# Editing a nanobody against an Acinetobacter DUF4377 domain-containing protein

Target, the DUF4377 domain-containing protein: MLKQIVALSFSLVITSHLMAQSTAPQAHYETIFMEIAPQKRVCHGIGVTECLQYKKFVFDENGQKIYKNSAWYNLYTPIEGYEHNPTRQATLRIKSYSVKNPPADSSSVRYVLEKQI

Starting nanobody, numbered sequentially: QVQLQQSGGGLVQAGGSLRLSCAASGRSFSDLAFGWFRQAPGKEREFVGGIKARTGATTYADSVRGRFTISRDDAKATVYLQMNSLKPEDTAVYYCATGEDGPLGIDEGDYEIWGQGTQVTVSS

Predicted starting complex, target first:
């Protein structure tokens, strides 16, 4: 067990694997907000799969949500750092980066979770 | 925010041609995927075809393949639906739609932003 505690202090060494991920995101991004529905739906973008359902919104000057769309939409782009909880709706602040020259079957954006509200 | 403005519909005789336009504004055109949908009276809205603005890659529903062509004009940020060999069954309201997220899909839920609709009527 003490030999495996060296592996737990290796959380600092696991941090060195995170240092390999420390390549900074692109400097240019747009802040966006999404609500994520608890339930996924079947979707047909790259074949049959299950998609998170989202709505985009903005906050007005008084801090009220103004939705850009009234319906739920299929999300194909993963949100890095978000772990979905199917028992509740989530409200997310997201950094959206444009992906230069994405592969033909890949998204033109990259989503990184900034904060779960 | 992307906005879509449609134009080009109307009345045409069977066998004729029309070109619909869908002009995008606000966001980088090359990041968008565009879909065309149609809704005939009393029918559900159906996918017609789509185009990825970056690559020009297209897809079409079987019912229109070989008769309809989707193209783009990057300078005008505009997508076109060229409709040839029109049939009375092509009569519908035609919608363009766009989204920045993901593949060129056939589901309405794949597209966030929709144009206002353009009536196409094909007389026999």
């Amino acid at each position: 067990m003490l030999k495996q505690i060296v592996a737990l202090s290796f959380s600092l060494v696991i941090t060195s694997h995170l240092m390999a991920q420390s390549t900074a995101p692109q400097a240019h991004y747009e802040t966006i907000f999404m609500e994520i529905a608890p339930q996924k739906r079947v979707c047909h973008g790259i074949g049959v799969t299950e998609c998170l359902q989202y709505k985009k919104f903005v906050f007005d000057e008084n801090g009220q949500k103004i939705y850009k769309n009234s319906a739920w939409y299929n999300l194909y782009t993963p949100i890095e750092g978000y772990e979905h909880n199917p028992t509740r709706q989530a409200t997310l602040r997201i950094k959206s980066y444009s992906v230069k020259n994405p592969p033909a079957d890949s998204s033109s954006v990259r989503y990184v979770l900034e904060k779960q509200i | 925010q992307v906005q879509l403005q449609q134009s080009g519909g109307g009345l045409v005789q069977a066998g004729g041609s029309l070109r619909l336009s869908c002009a995008a504004s606000g966001r980088s055109f090359s990041d968008l995927a565009f879909g065309w949908f149609r809704q005939a009276p009393g029918k559900e809205r159906e996918f017609v075809g789509g185009i990825k603005a970056r690559t020009g890659a297209t897809t079409y529903a079987d019912s229109v393949r070989g008769r309809f062509t989707i193209s783009r004009d990057d300078a005008k940020a505009t997508v076109y639906l060229q409709m040839n060999s029109l049939k009375p069954e092509d009569t519908a309201v035609y919608y363009c739609a766009t989204g920045e997220d993901g593949p060129l899909g056939i589901d309405e839920g794949d597209y966030e932003i929709w144009g206002q609709g353009t009536q196409v009527t094909v007389s026999s």

All structures and effects on binding here are a model's predictions, not measurements.

1. With the starting nanobody as the reference, what do D31Y and D110Y do? Binder D31 in CDR1 only grazes target S98 and S108, while D110 in CDR3 hydrogen-bonds to target N74 and Y76 and rests against the latter. The pair is predicted to weaken binding and is dropped. The variant has no reliable placement. A bulky tyrosine probably cannot reproduce the short-range bonds of D110, though either edit could be responsible.

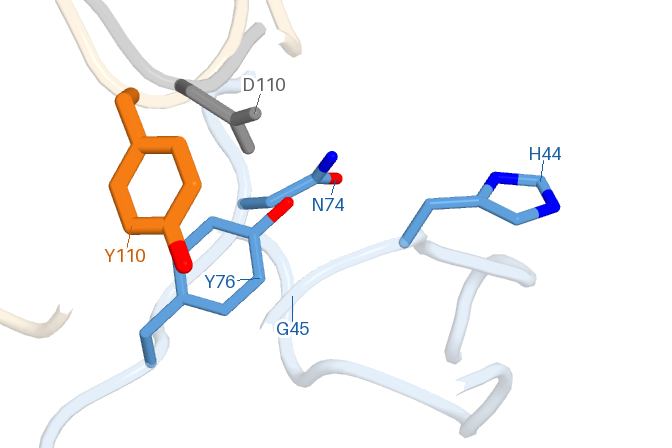
D110Y near target H44, G45, N74 and Y76, with the old side chain gray, the new one orange and target residues blue. Dashes in these pictures mark polar contacts in a single prediction; a bond that most other predictions lack is treated as absent in the text.

2. Binder P103 in CDR3 lies against target G45, I46 and Y76. How does P103L fare? The modelled interaction gets stronger, and the variant becomes the reference. Leucine keeps target Y76 but trades G45 and I46 for D105, S106 and S107. The backbone of binder D101 gains a hydrogen bond to target S108, while binder K52 loses one to the backbone of target A104. A larger hydrophobic side chain on a freer backbone may help CDR3 settle between the target's loops.

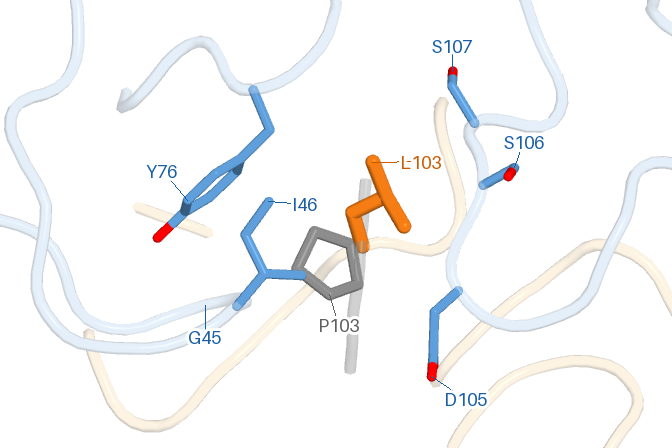
P103L with target G45, I46, Y76, D105, S106 and S107.

3. Binder D101 in CDR3 bonds through its backbone to target S108, and D110 still holds target N74 and Y76. What follows from D101Y with D110Y? This variant underperforms badly in silico, so the reference stands. Its contacts are uncertain, but suspicion again falls on the loss of the compact hydrogen-bond acceptor at 110.

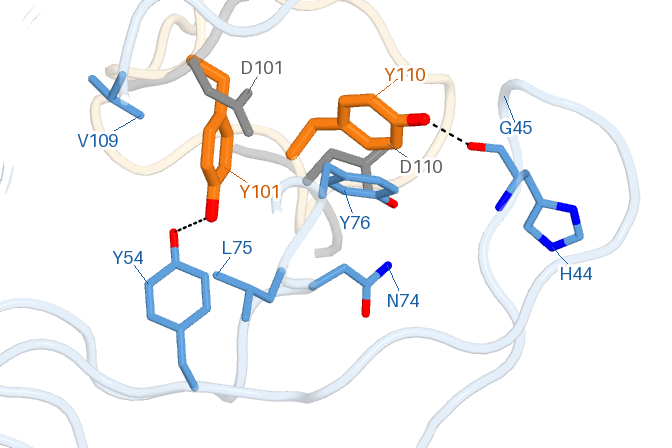
D101Y and D110Y near target residues including N74, L75, Y76 and V109.

4. What if D110Y, at that same N74 and Y76 contact, comes with E100N? Binder E100 in CDR3 forms a salt bridge with target K56 and a backbone hydrogen bond to target S108. The combination is inferior by the score and is set aside. No dependable arrangement emerges. Neutral asparagine cannot form a salt bridge, so the edits may weaken two polar anchors at once.

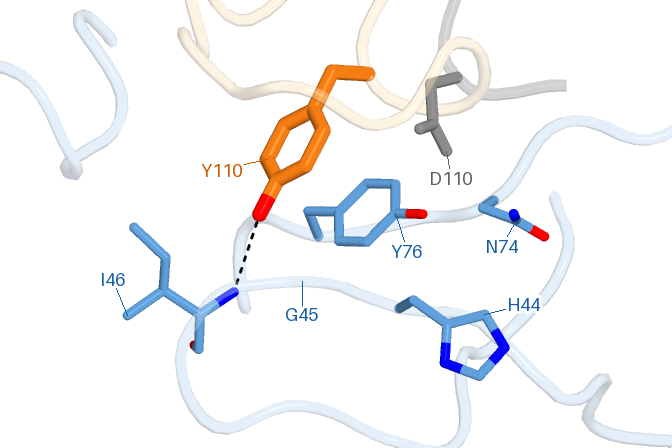
D110Y with target H44, G45, I46, N74 and Y76.

5. Binder E112 in CDR3 pairs with the charge of target K56, hydrogen-bonds to target Y54, and leans on the Y54 and Y73 rings. What is the effect of E112Y? It is predicted to impair binding severely and is discarded. The model cannot place the variant with confidence. Even beside aromatic neighbors, another ring seems a poor substitute for a negative charge facing lysine.

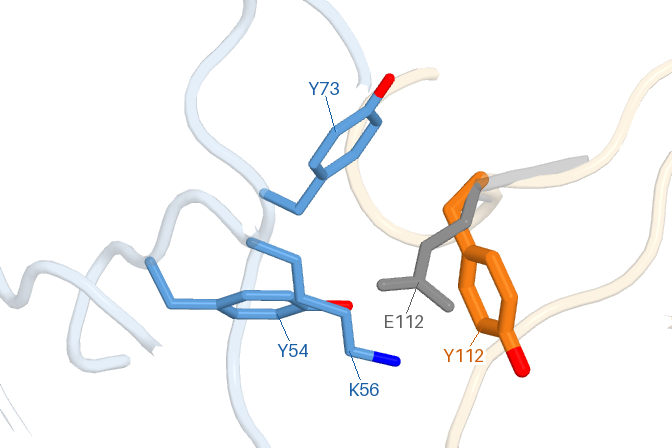
E112Y, overlaid on the reference pose, with target Y54, K56 and Y73.

6. What happens with Y111W, given that this CDR3 tyrosine only brushes target Y73? The modelled interaction gets much weaker, and the tyrosine stays. There is no trustworthy pose, and so faint a contact does not explain the loss. Perhaps binder Y111 supports the shape of its own loop in a way the larger tryptophan cannot.

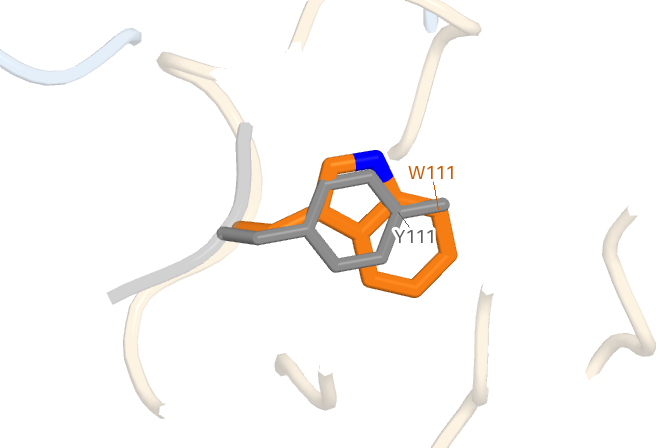
Y111W, overlaid on the reference pose, with no target residue near enough to draw.

7. How does E112D compare with the glutamate that engages target Y54, K56 and Y73? It outperforms the reference in silico and is carried forward. Aspartate retains all those contacts and adds a backbone hydrogen bond to target N69, one the starting design also had. Binder R54 gains a hydrogen bond to target S108, while binder D31, E100 and D101 each lose a contact with that serine. The shorter acid may seat the loop more snugly while preserving the charge pair.

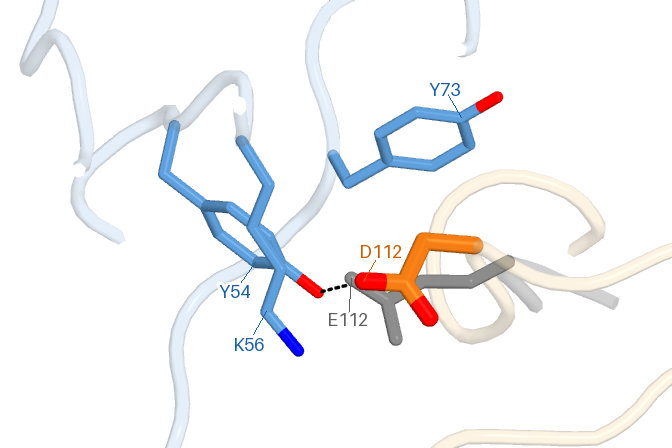
E112D with target Y54, K56 and Y73.

8. Binder R54 in CDR2 touches target P102 and hydrogen-bonds to S108, whereas binder L104 in CDR3 has no lasting target contact. What comes of R54I with L104Y? They are predicted to weaken binding greatly, and neither is kept. The binding geometry is unresolved. Isoleucine lacks arginine's reach and hydrogen-bond donors, though tyrosine at 104 could also disturb CDR3.

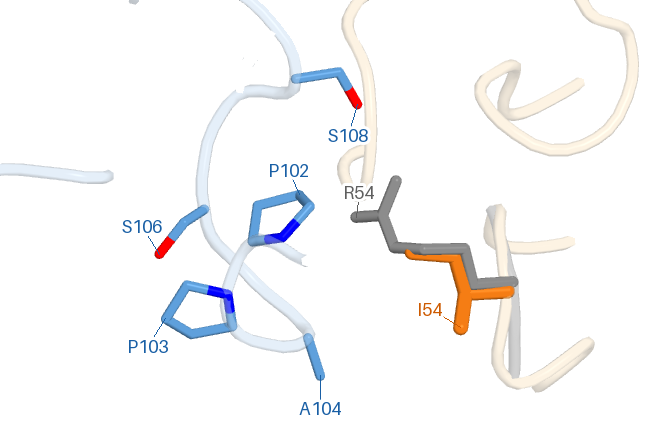
R54I, overlaid on the reference pose, with target P102, P103, A104, S106 and S108.

9. What about L104I with Y111G, where binder L104 has no regular target partner and Y111 just skims target Y73? The variant is far inferior by the score, leaving the reference in place. It finds no convincing pose, and direct contacts offer little explanation. Glycine removes a ring and adds flexibility, which might loosen CDR3, but its effect cannot be separated from that of L104I.

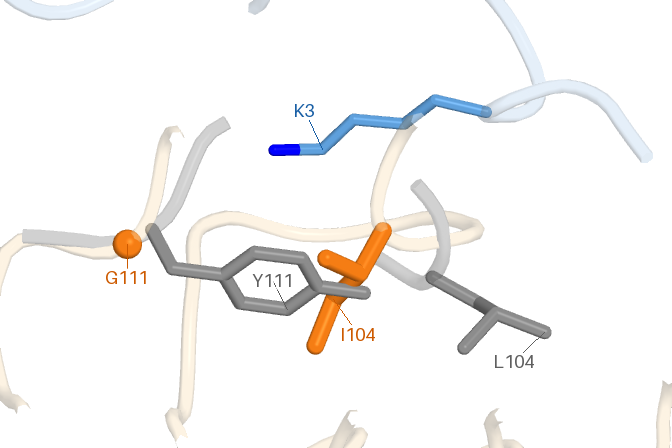
L104I and Y111G, overlaid on the reference pose, with target K3.

10. In CDR3, binder G102 lightly meets target S108, and binder D107 sits against target H44 and hydrogen-bonds to it. How do G102R and D107Y perform? They underperform sharply in silico and are dropped. New contacts cannot be assigned. Arginine may crowd a spot suited to glycine, or tyrosine may forfeit the bond to histidine.

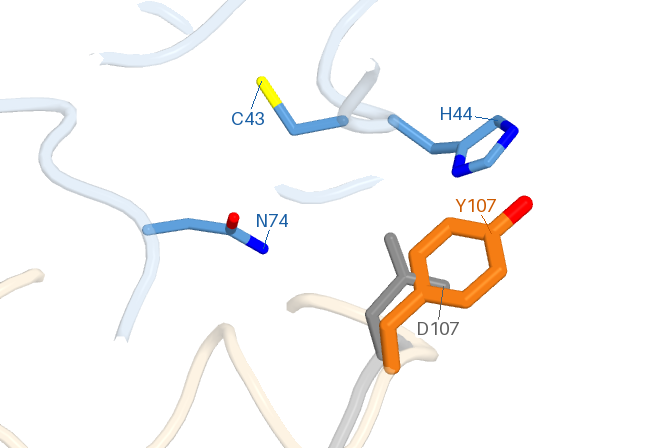
D107Y, overlaid on the reference pose, with target C43, H44 and N74.

11. Binder T59 in CDR2 makes no consistent target contact, while D112 engages target Y54, K56, N69 and Y73. What do T59G and D112R do together? The modelled interaction gets far weaker, so both are rejected. Although the pose is uncertain, arginine would put a positive charge beside target K56. That fits rounds 5 and 7, which suggest that position 112 needs an acid, but T59G may contribute too.

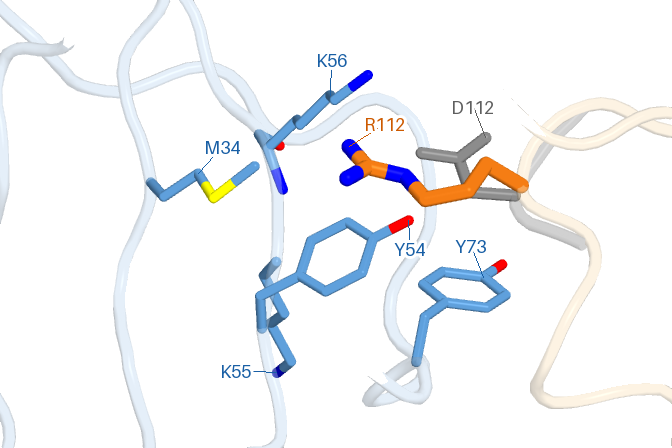
D112R, overlaid on the reference pose, with target M34, Y54, K55, K56 and Y73.

12. Binder D101 shares a backbone hydrogen bond with target S108, and binder L103 nestles against target Y76, S106 and S107. What results from D101E with L103I? The pair is predicted to improve binding greatly and defines the new reference. E101 keeps the backbone bond and reaches target L75, Y76 and T77, hydrogen-bonding to the backbones of Y76 and T77 and to the T77 side chain. I103 contacts target G45, I46 and Y76. Elsewhere, binder R27 bonds to target S98 and binder D31 touches target S108. Glutamate's extra carbon plausibly brings its carboxylate within reach of new donors, though neither edit is tested alone.

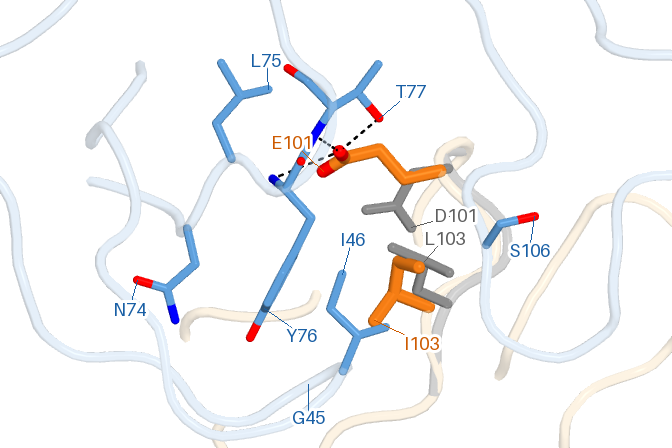
D101E and L103I with target G45, I46, N74, L75, Y76, T77 and S106.

13. Binder E100 now bridges to target K56, touches target V109 and hydrogen-bonds to target Y111, but lies near the like charge of target E30. Binder G109 in CDR3 bonds backbone to backbone with target N74. How do E100D and G109V fare? The variant is superior by the score and takes over as the reference. D100 keeps only the salt bridge, while binder V109 preserves the backbone bond and adds contact with target R41 and Y73. Less repulsion, more buried surface or both could account for the gain.

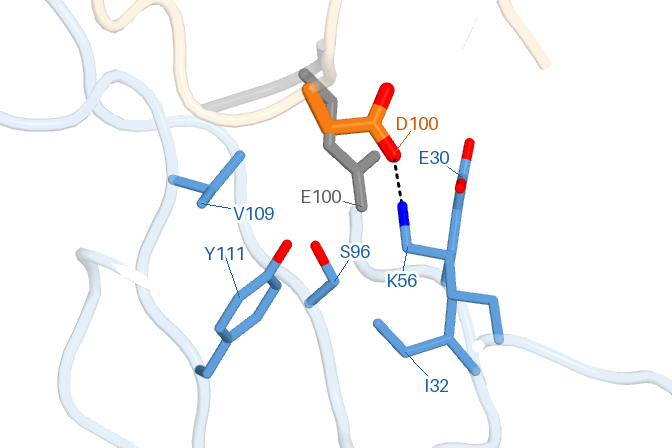
E100D with target E30, I32, K56, S96, V109 and Y111.

14. What do L104A and D110F change, when binder L104 grazes target G45 and D110 hydrogen-bonds to target N74 and Y76? They are predicted to impair binding heavily and are not retained. No clear binding mode appears. The phenylalanine side chain cannot make those hydrogen bonds, and every variant with a ring at 110 has lost ground, although always alongside another edit.

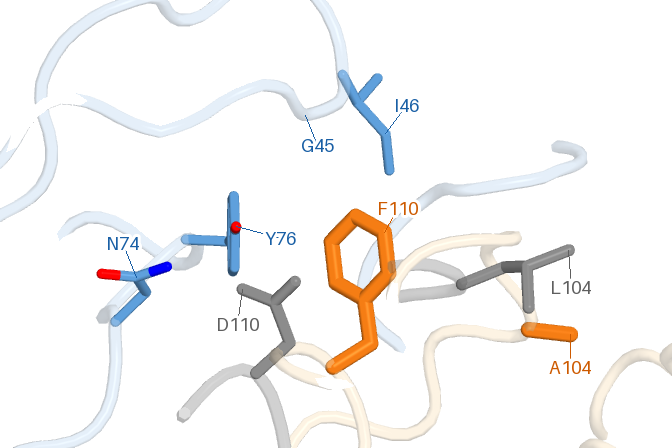
D110F and L104A with target G45, I46, N74 and Y76.

15. Binder Y111 still makes only glancing contact with target Y73. What does Y111N do? The modelled interaction becomes much weaker, and the reference is unchanged. The variant's placement is unreliable, and target contacts again fail to explain the result. Since both a larger ring and a small polar group do poorly as single edits, tyrosine may have a specific structural role within the nanobody.

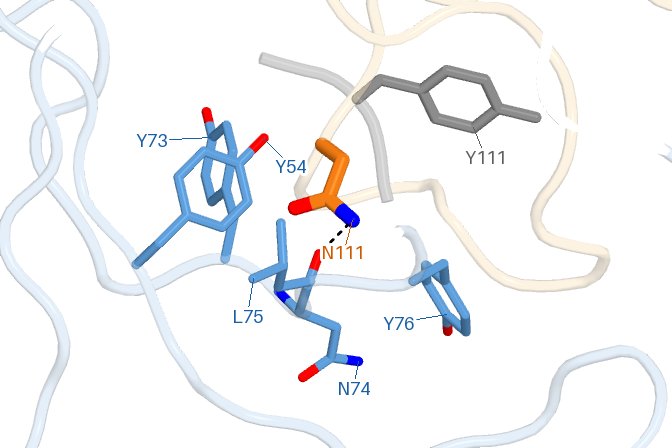
Y111N with target Y54, Y73, N74, L75 and Y76.

16. Binder D31 touches target S108 and bonds to it through its own backbone, while binder E101 hydrogen-bonds to target Y76, T77 and S108. What is the effect of D31I with E101K? The variant underperforms by a wide margin in silico and is discarded. It has no well-defined pose. Lysine cannot accept the hydrogen bonds that glutamate's side chain does, which is a likely cause, though D31I may share the blame.

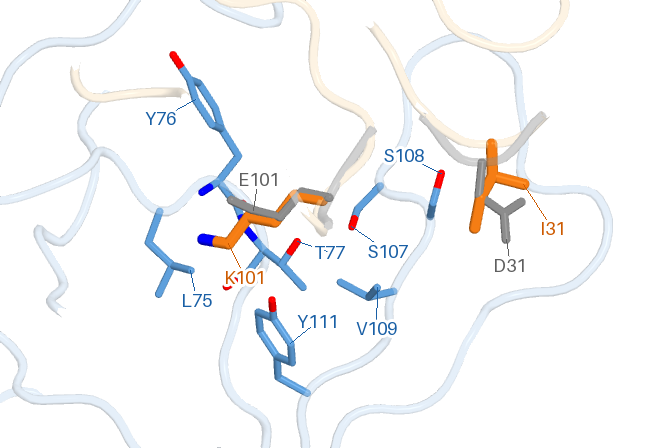
E101K and D31I, overlaid on the reference pose, near target residues including Y76, T77 and S108.

The best design is the reference from round 13, which differs from the start by E100D, D101E, P103I, G109V and E112D. Its interface is modelled with confidence, and it is predicted to bind far more strongly than the starting nanobody.

Final sequence: QVQLQQSGGGLVQAGGSLRLSCAASGRSFSDLAFGWFRQAPGKEREFVGGIKARTGATTYADSVRGRFTISRDDAKATVYLQMNSLKPEDTAVYYCATGDEGILGIDEVDYDIWGQGTQVTVSS

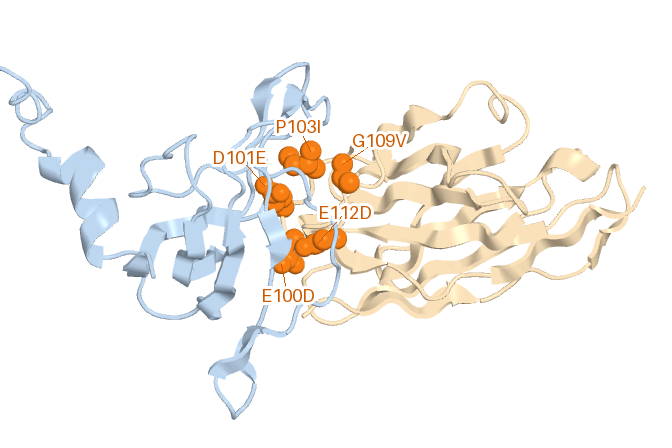
The final complex, with the target pale blue, the binder pale orange and side chains that differ from the start as orange spheres.

Against this target, the predictions favor an acidic CDR3 with side chains of well-matched length. Aspartates at binder positions 100 and 112 pair with target K56, and D112 also engages target Y54 and Y73. The longer glutamate at 101 reaches target Y76 and T77, while aspartate at 110 bonds to target N74 and Y76. Branched hydrophobic residues complete the fit, with isoleucine at 103 against target G45, I46 and Y76, and valine at 109 against target R41 and Y73. Outside CDR3, binder D31 and R54 meet target S108 and P102, respectively.

The predictions also favor keeping binder Y111, despite its minimal target contact, and avoiding tyrosine at 112. With less certainty, because the edits come in pairs, they argue against aromatic residues at binder positions 101, 107 and 110, positive charges at 101, 102 and 112, and replacing R54 or L104.